Mutating a minibinder against the heme-degrading monooxygenase HmoA

The target is HmoA from Pseudomonadota: MIGEVVVIGDLKLRDGVQAEEYDRLGERMYGIVSGLPGFLSLKSFKADDGEELTVFRFASEEALEAWRTHPEHVETMKRGHAEFYSSGFLQICKVIREVGPFKHA

The starting minibinder is: MTVKIGDKELKLKESEFKKILSELKIVSAEPRIEDGKAFLLARNKNGEKYEFELIDDNGNPSIKLALSVFGAMAFFI

Predicted structure:
């Protein structure tokens, strides 16, 4: 929808990341973000070289701000930079035009 | 873990499920909680869609399993 916010993350994990701890934090973060008013969806894509692209959708900038500033999310981001991710970027986009969704029987 | 798809139910180790996803050539996935159930909504490289219901060894819905099999996205923004 026009006015929705899309966050695009392109993140690459370091070699030797503790899978159990990474997954535990992911579960916690999903529990928080998916419970916030205005969270719409999260979808992940995996490339053959291990690169992961994630797309979040929020109904509004206010909804994104609640997630962006959540104390546990902020602390987890610090760990991501220090422990889990070797490289990456984030882009925060506002939907200014939309075509679809299409649905063909 | 237990993985339900359609009318089939499979009892698997997490590693076996990861192997199945690789063999299916899954390239994207979305975790979802609906009606108290945990799903992994997946798509392979040919655009084929899969809806896996994920249940832990205690019989509880487990979104953790969805995140662990396809890379947790815990650290966004």
């Amino acid at each position: 929808m026009i006015g929705e916010v899309v966050v695009i993350g392109d993140l690459k994990l370091r070699d030797g990341v503790q899978a159990e701890e990474y997954d535990r934090l992911g579960e916690r973060m999903y529990g928080i973000v998916s419970g916030l008013p205005g969270f719409l969806s999260l979808k992940s894509f995996k490339a053959d070289d291990g690169e992961e692209l994630t797309v979040f959708r929020f109904a509004s900038e206010e909804a994104l701000e609640a997630w962006r500033t959540h104390p546990e999310h902020v602390e987890t981001m610090k760990r991501g930079h220090a422990e889990f991710y070797s490289s990456g970027f984030l882009q925060i986009c506002k939907v200014i035009r939309e075509v679809g969704p299409f649905k063909h029987a | 873990m237990t993985v339900k798809i359609g009318d089939k139910e499979l009892k698997l180790k997490e590693s076996e499920f990861k192997k199945i996803l690789s063999e299916l050539k899954i390239v994207s996935a979305e975790p979802r909680i609906e009606d108290g159930k945990a799903f992994l909504l997946a798509r392979n490289k040919n655009g084929e869609k899969y809806e896996f219901e994920l249940i832990d060894d205690n019989g509880n819905p487990s979104i953790k399993l969805a995140l662990s099999v396809f890379g947790a996205m815990a650290f966004f923004i």

Every structure and outcome here is a computer prediction from a model of the interface, not a measurement.

Binder I63, in the second helix, rests on target Y30, while loop residue F76 grazes target H73, M77 and L90. How do I63->Y and F76->D look for binding?

Result: Unremarkable, with predicted binding about unchanged. Y63 adds a backbone hydrogen bond to target E27 and D76 meets target M77, but binder I77 leaves target L90, perhaps offsetting the gains. The start remains the running best.

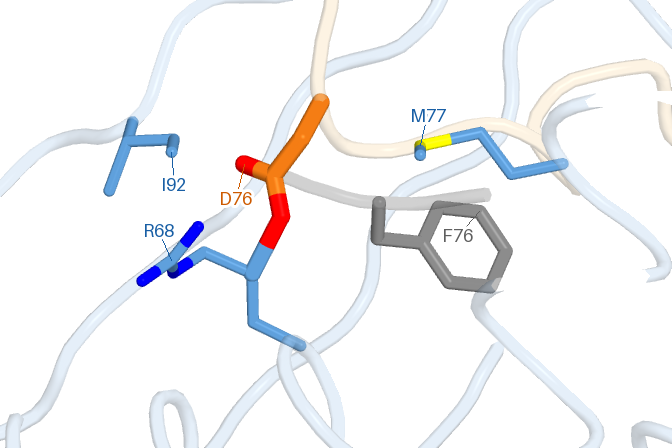
F76->D near target R68, M77 and I92, with the old binder overlaid on the new pose (old side chain gray, new orange, target residues blue). These views use one predicted model apiece and draw its polar contacts as dashes; a bond that most other predictions lack is treated as absent in the text.

Binder F76 only brushes the target, and terminal I77 lies against target L90. Does binding rise after F76->Y and I77->L?

Result: No, predicted binding stays flat. Y76 hydrogen-bonds to target H81 and L77 reaches target V7 and W67, yet these contacts bring no clear benefit.

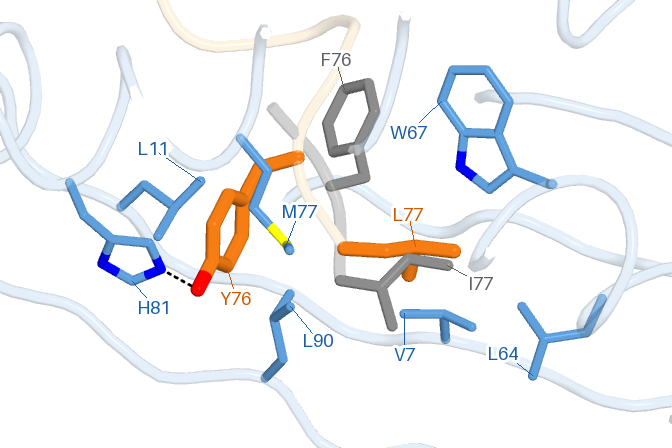
F76->Y and I77->L among target V7, L11, W67, H81 and L90.

Binder E30, in the third strand, touches target K43, and helical L67 covers target G26 and Y30. True or false: E30->Y with L67->P strengthens binding?

Result: False; predicted binding gets far weaker, and no reliable pose emerges. Proline may disrupt the helix, though the tyrosine could share the blame.

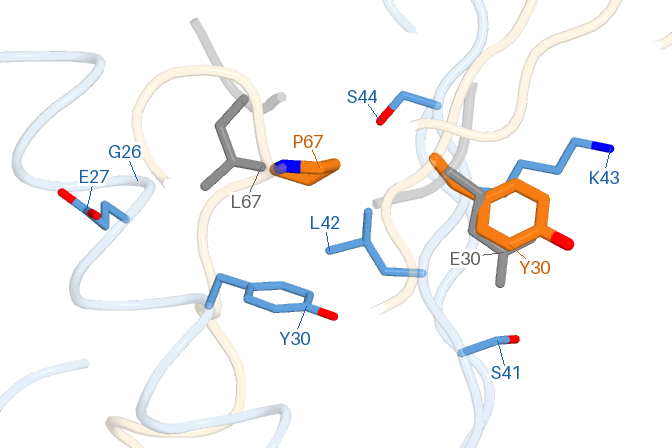
E30->Y and L67->P, overlaid on the earlier pose, near target G26, Y30 and K43.

In the binder's second helix, K64 touches target E27 and S68 touches target D23. What do K64->N and S68->L do to affinity?

Result: They leave predicted affinity about the same. Both contacts fade, while binder G71 gains a backbone hydrogen bond to target Y22. Neither original side chain seems essential here.

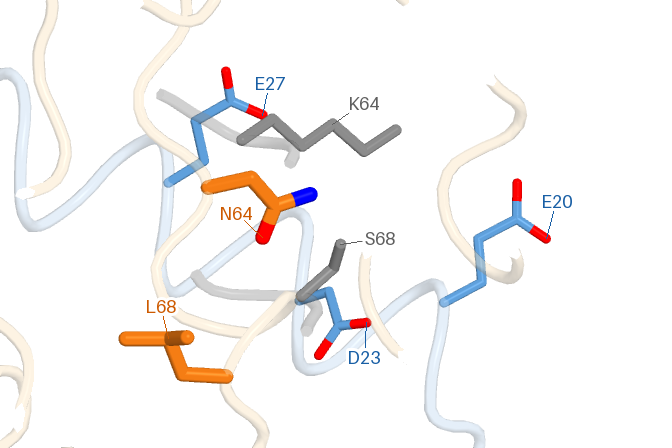
K64->N and S68->L beside target E20, D23 and E27.

Binder V27, in the third strand, pairs its backbone with target K46, and I77 touches target L90. How do V27->L and I77->V look for binding?

Result: Neutral, with little predicted change. L27 keeps the pairing, which needs no particular side chain, and V77 settles among target L11, H81, Y85 and L90.

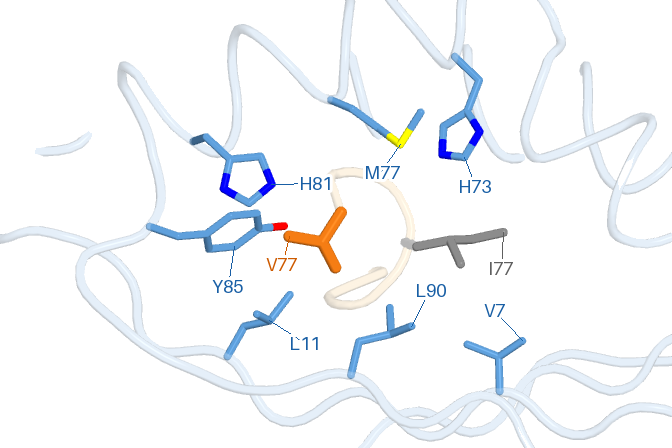
I77->V among target L11, H81, Y85 and L90.

In the binder's tail loop, M73 touches target S44, E52 and T54, and F75 touches target Y22, T76, M77, G80 and Y85. Does binding rise after M73->K and F75->L?

Result: Yes, predicted binding rises, and this variant becomes the running best. K73 forms a salt bridge with target E52, while L75 moves to a largely nonpolar patch including target M29, Y30, L42, F56 and W67. Charge pairing and burial could both contribute.

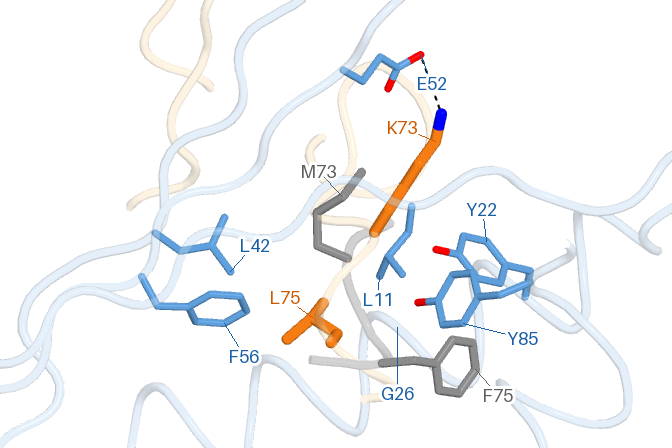
M73->K and F75->L with target L11, L42, E52, F56 and Y85.

Binder L67 now lies against target E27 and Y30, and tail residue A74 against target F56. True or false: L67->Q with A74->L strengthens binding?

Result: False; predicted binding is essentially unchanged. Q67 hydrogen-bonds to the backbone of target G26, and L74 spreads onto target M29, Y30 and L42. Backbone hydrogen bonds to target S44 and Y85 are lost, possibly cancelling the benefit.

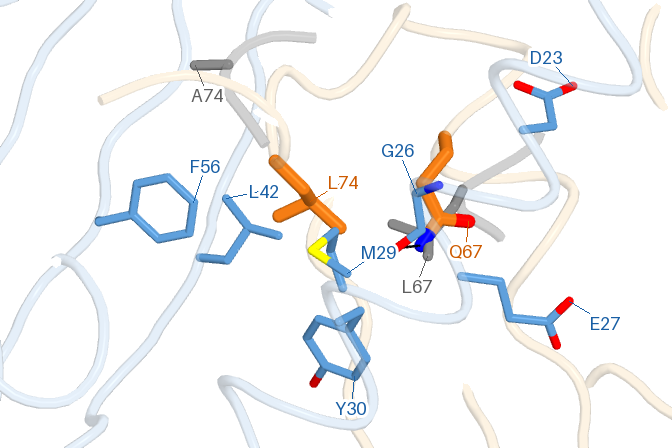
L67->Q and A74->L near target G26, M29, Y30 and F56, with the old binder overlaid on the new pose.

Binder F70, in the tail, leans on target S44 and K46, while L75 occupies the nonpolar patch. What do F70->N and L75->N do to affinity?

Result: They lower predicted affinity sharply, leaving the pose uncertain. Small polar amides probably cannot replace the buried hydrophobic surface.

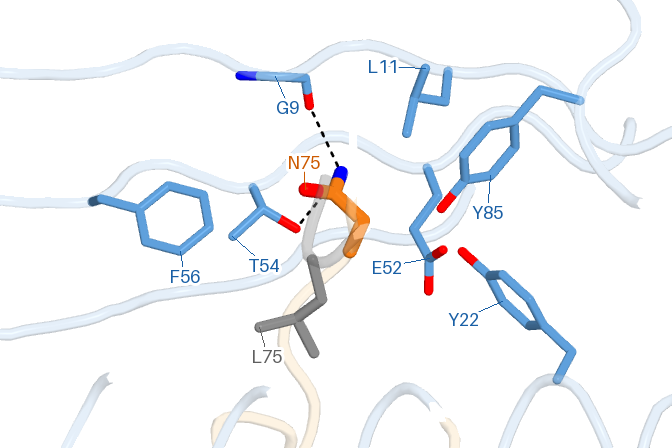
L75->N with target L11, Y22, T54, F56 and Y85.

Binder P31, in the third strand, sits against target Y30 and L42, and A74 against target F56. How do P31->A and A74->I look for binding?

Result: Poor; predicted binding deteriorates. Without a trustworthy pose, contacts cannot show which mutation is responsible.

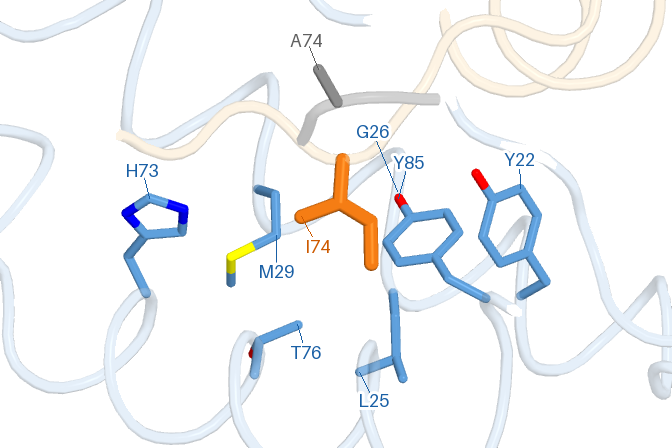
A74->I, overlaid on the earlier pose, near target Y22, M29 and Y85.

In the binder's tail, A72 skims target Y22, L42 and S44, and A74 still touches target F56. Does binding rise after A72->L and A74->I?

Result: Yes, it is predicted to rise, making this the running best. L72 rests on target S44, and I74 contacts target G26, M29, Y30, F56 and W67. Binder K64 and K73 gain salt bridges to target E20 and D10, respectively. Fuller hydrophobic packing may help, though the outcome of A74->I evidently depends on its companion mutation.

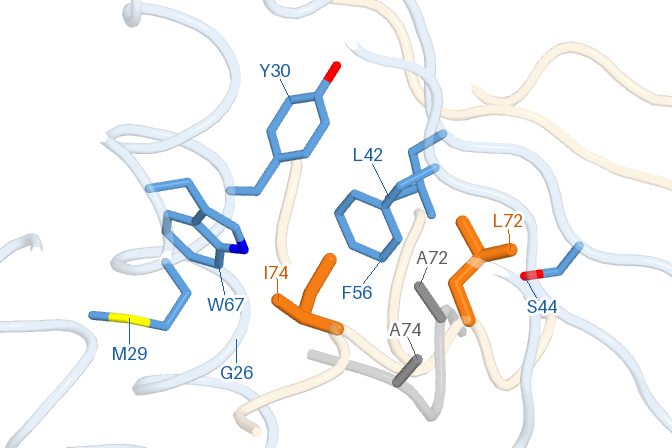
A72->L and A74->I near target M29, Y30, S44, F56 and W67, with the old binder overlaid on the new pose.

Binder I63 touches target E27 and Y30, and L75 now sits among target L11, T54, F56 and L90. True or false: I63->Y with L75->H strengthens binding?

Result: False; predicted binding gets weaker. H75 keeps those neighbors, but Y63 slips off target Y30 and the salt bridge to target E20 disappears. Since I63->Y was tolerated earlier, polar histidine in greasy surroundings is a plausible cause.

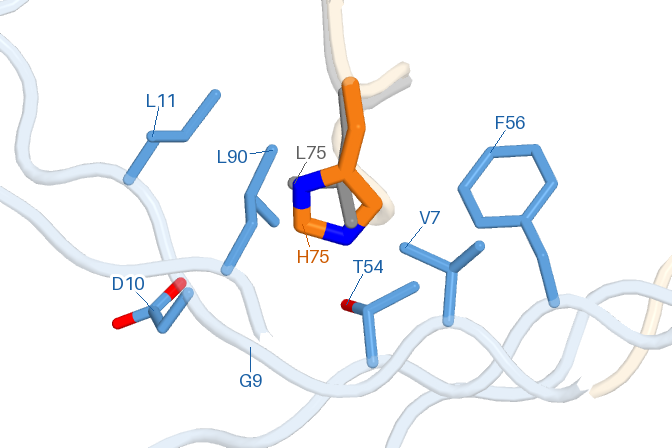
L75->H among target L11, T54, F56 and L90.

Binder S28, in the third strand, touches target F45, while loop residue S62 has no lasting contact. What do S28->F and S62->I do to affinity?

Result: They greatly lower predicted affinity. F28 meets target K43 and F45, I62 stays unengaged, and the binder's second helix loses contacts with target E20 and G26. The bulky ring may shift the binder, but the contacts hardly explain so large a drop.

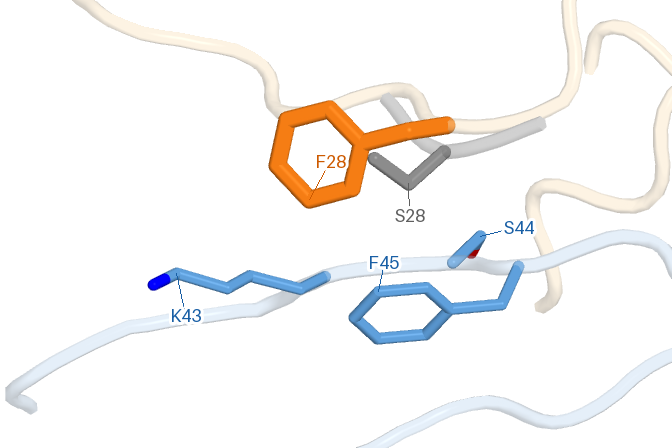
S28->F beside target K43, S44 and F45.

Binder L67 touches target G26 and E27, and F70 lies along target S44 and K46, with a backbone hydrogen bond to the latter. How do L67->G and F70->Q look for binding?

Result: Very poor; predicted binding deteriorates steeply, with no dependable pose. Glycine may loosen the helix just as the aromatic contact is removed.

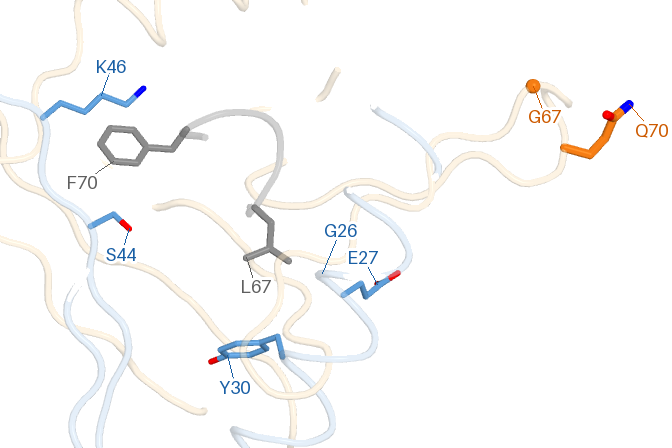
L67->G and F70->Q, overlaid on the earlier pose, near target G26, E27, S44 and K46.

Binder P31 contacts target Y30 and L42, and L72 contacts target S44. Does binding rise after P31->V and L72->N?

Result: No, predicted binding falls a long way. V31 keeps only target Y30, and N72 trades its packing for a backbone hydrogen bond to target Y22. Both variants lacking the proline fare badly, suggesting its shape matters, though neither isolates it.

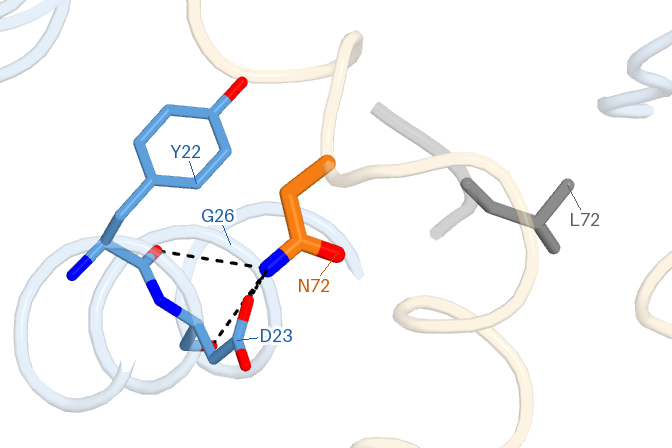
L72->N near target Y22, D23 and G26, with the old binder overlaid on the new pose.

Binder S28 touches target F45, and F70 holds target S44 and K46. True or false: S28->T with F70->Q strengthens binding?

Result: False; modelled binding weakens. T28 keeps its contact, but Q70 scarcely reaches target S44. Losing the ring is the likelier cause, consistent with the other replacements of binder F70.

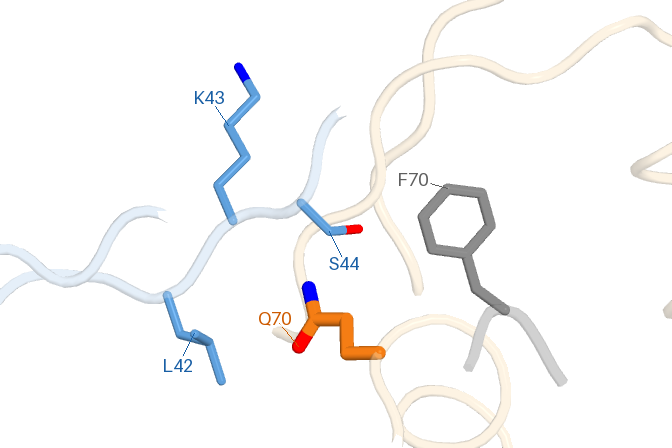
F70->Q near target L42, K43 and S44, with the old binder overlaid on the new pose.

Binder S15, in the first helix, makes no persistent contact, and L75 touches target L11, T54, F56 and L90. What do S15->E and L75->I do to affinity?

Result: They raise predicted affinity, giving a new running best. E15 stays unengaged, while I75 relocates to target Y22, L25, M29, T76, M77 and Y85, with a backbone hydrogen bond to the last. Isoleucine's branching near the backbone may favor this arrangement, although a contribution from binder E15 cannot be excluded.

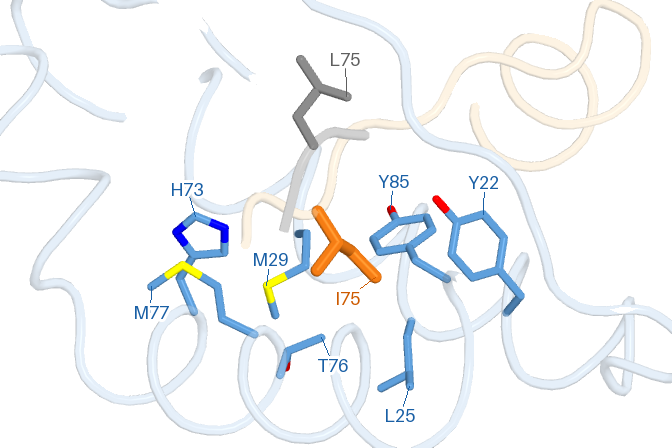
L75->I among target Y22, L25, M29, T76, M77 and Y85.

Binder I75 occupies that site, while I74 contacts target G26, M29, Y30, V33, L42 and F56. How do I74->L and I75->L look for binding?

Result: Very poor; predicted binding drops sharply. L74 loses target M29, V33 and L42, and L75 retains only target M29 from its former site. The side chains are isomers, so shape probably matters beyond hydrophobicity.

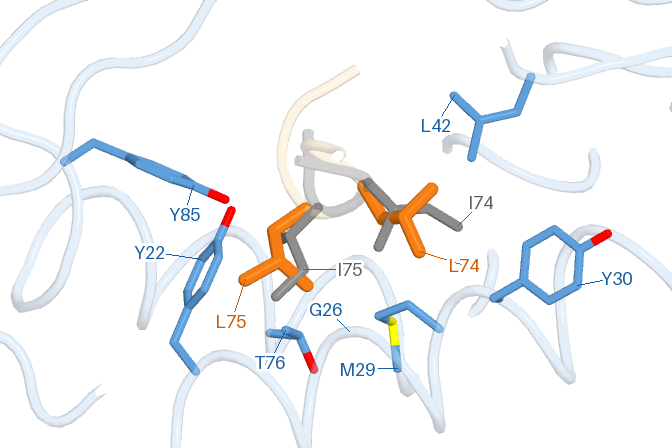
I74->L and I75->L near target Y22, M29, Y30, L42 and Y85.

Binder A29, in the third strand, pairs its backbone with target S44, and I77 nestles among target L11, H81, Y85 and L90. Does binding rise after A29->L and I77->R?

Result: No, predicted binding falls steeply. L29 keeps the pairing, but R77 leaves the pocket for target M77 and approaches target R68. Lost burial and charge repulsion are likely costs, and the larger leucine may add to them.

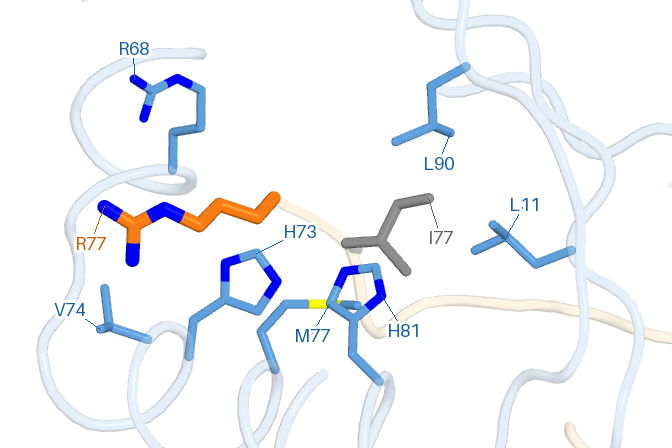
I77->R near target R68, M77, H81 and L90.

The best design overall carries S15->E, A72->L, M73->K, A74->I and F75->I, and is predicted to bind far better than the start, with a confidently modelled interface: MTVKIGDKELKLKEEEFKKILSELKIVSAEPRIEDGKAFLLARNKNGEKYEFELIDDNGNPSIKLALSVFGLKIIFI

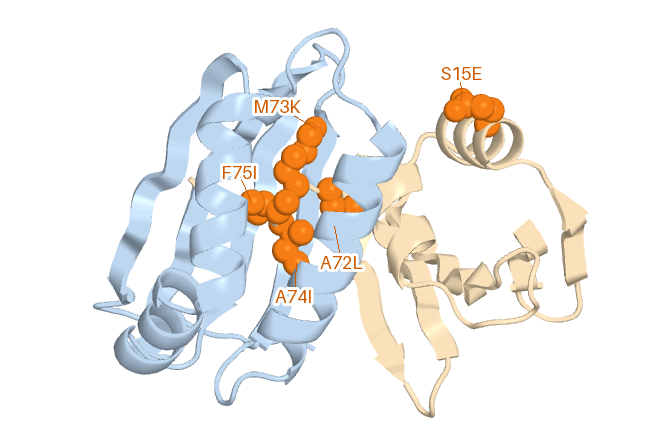
The final complex, with the target pale blue, the binder pale orange and side chains that differ from the start as orange spheres.

What does HmoA want from a binder? Because the mutations come in pairs, individual preferences are inferences. The predictions favor a binder strand whose V27 and A29 pair backbones with target K46 and S44, with small side chains at binder positions 28 and 29 and proline at 31. Alongside it, the binder's helical I63 and L67 cover target Y30.

Above all, they favor a closely fitted, mostly hydrophobic binder tail: an aromatic ring at 70, leucine at 72, lysine at 73 to meet target E52, isoleucines at 74 and 75 around target M29, and an aliphatic residue at 77. Binder position 76 appears more tolerant, at least in the starting design. The predictions argue against polar replacements at binder positions 70, 72 and 75, positive charge at 77, bulk at 28 or 29, and proline or glycine at 67.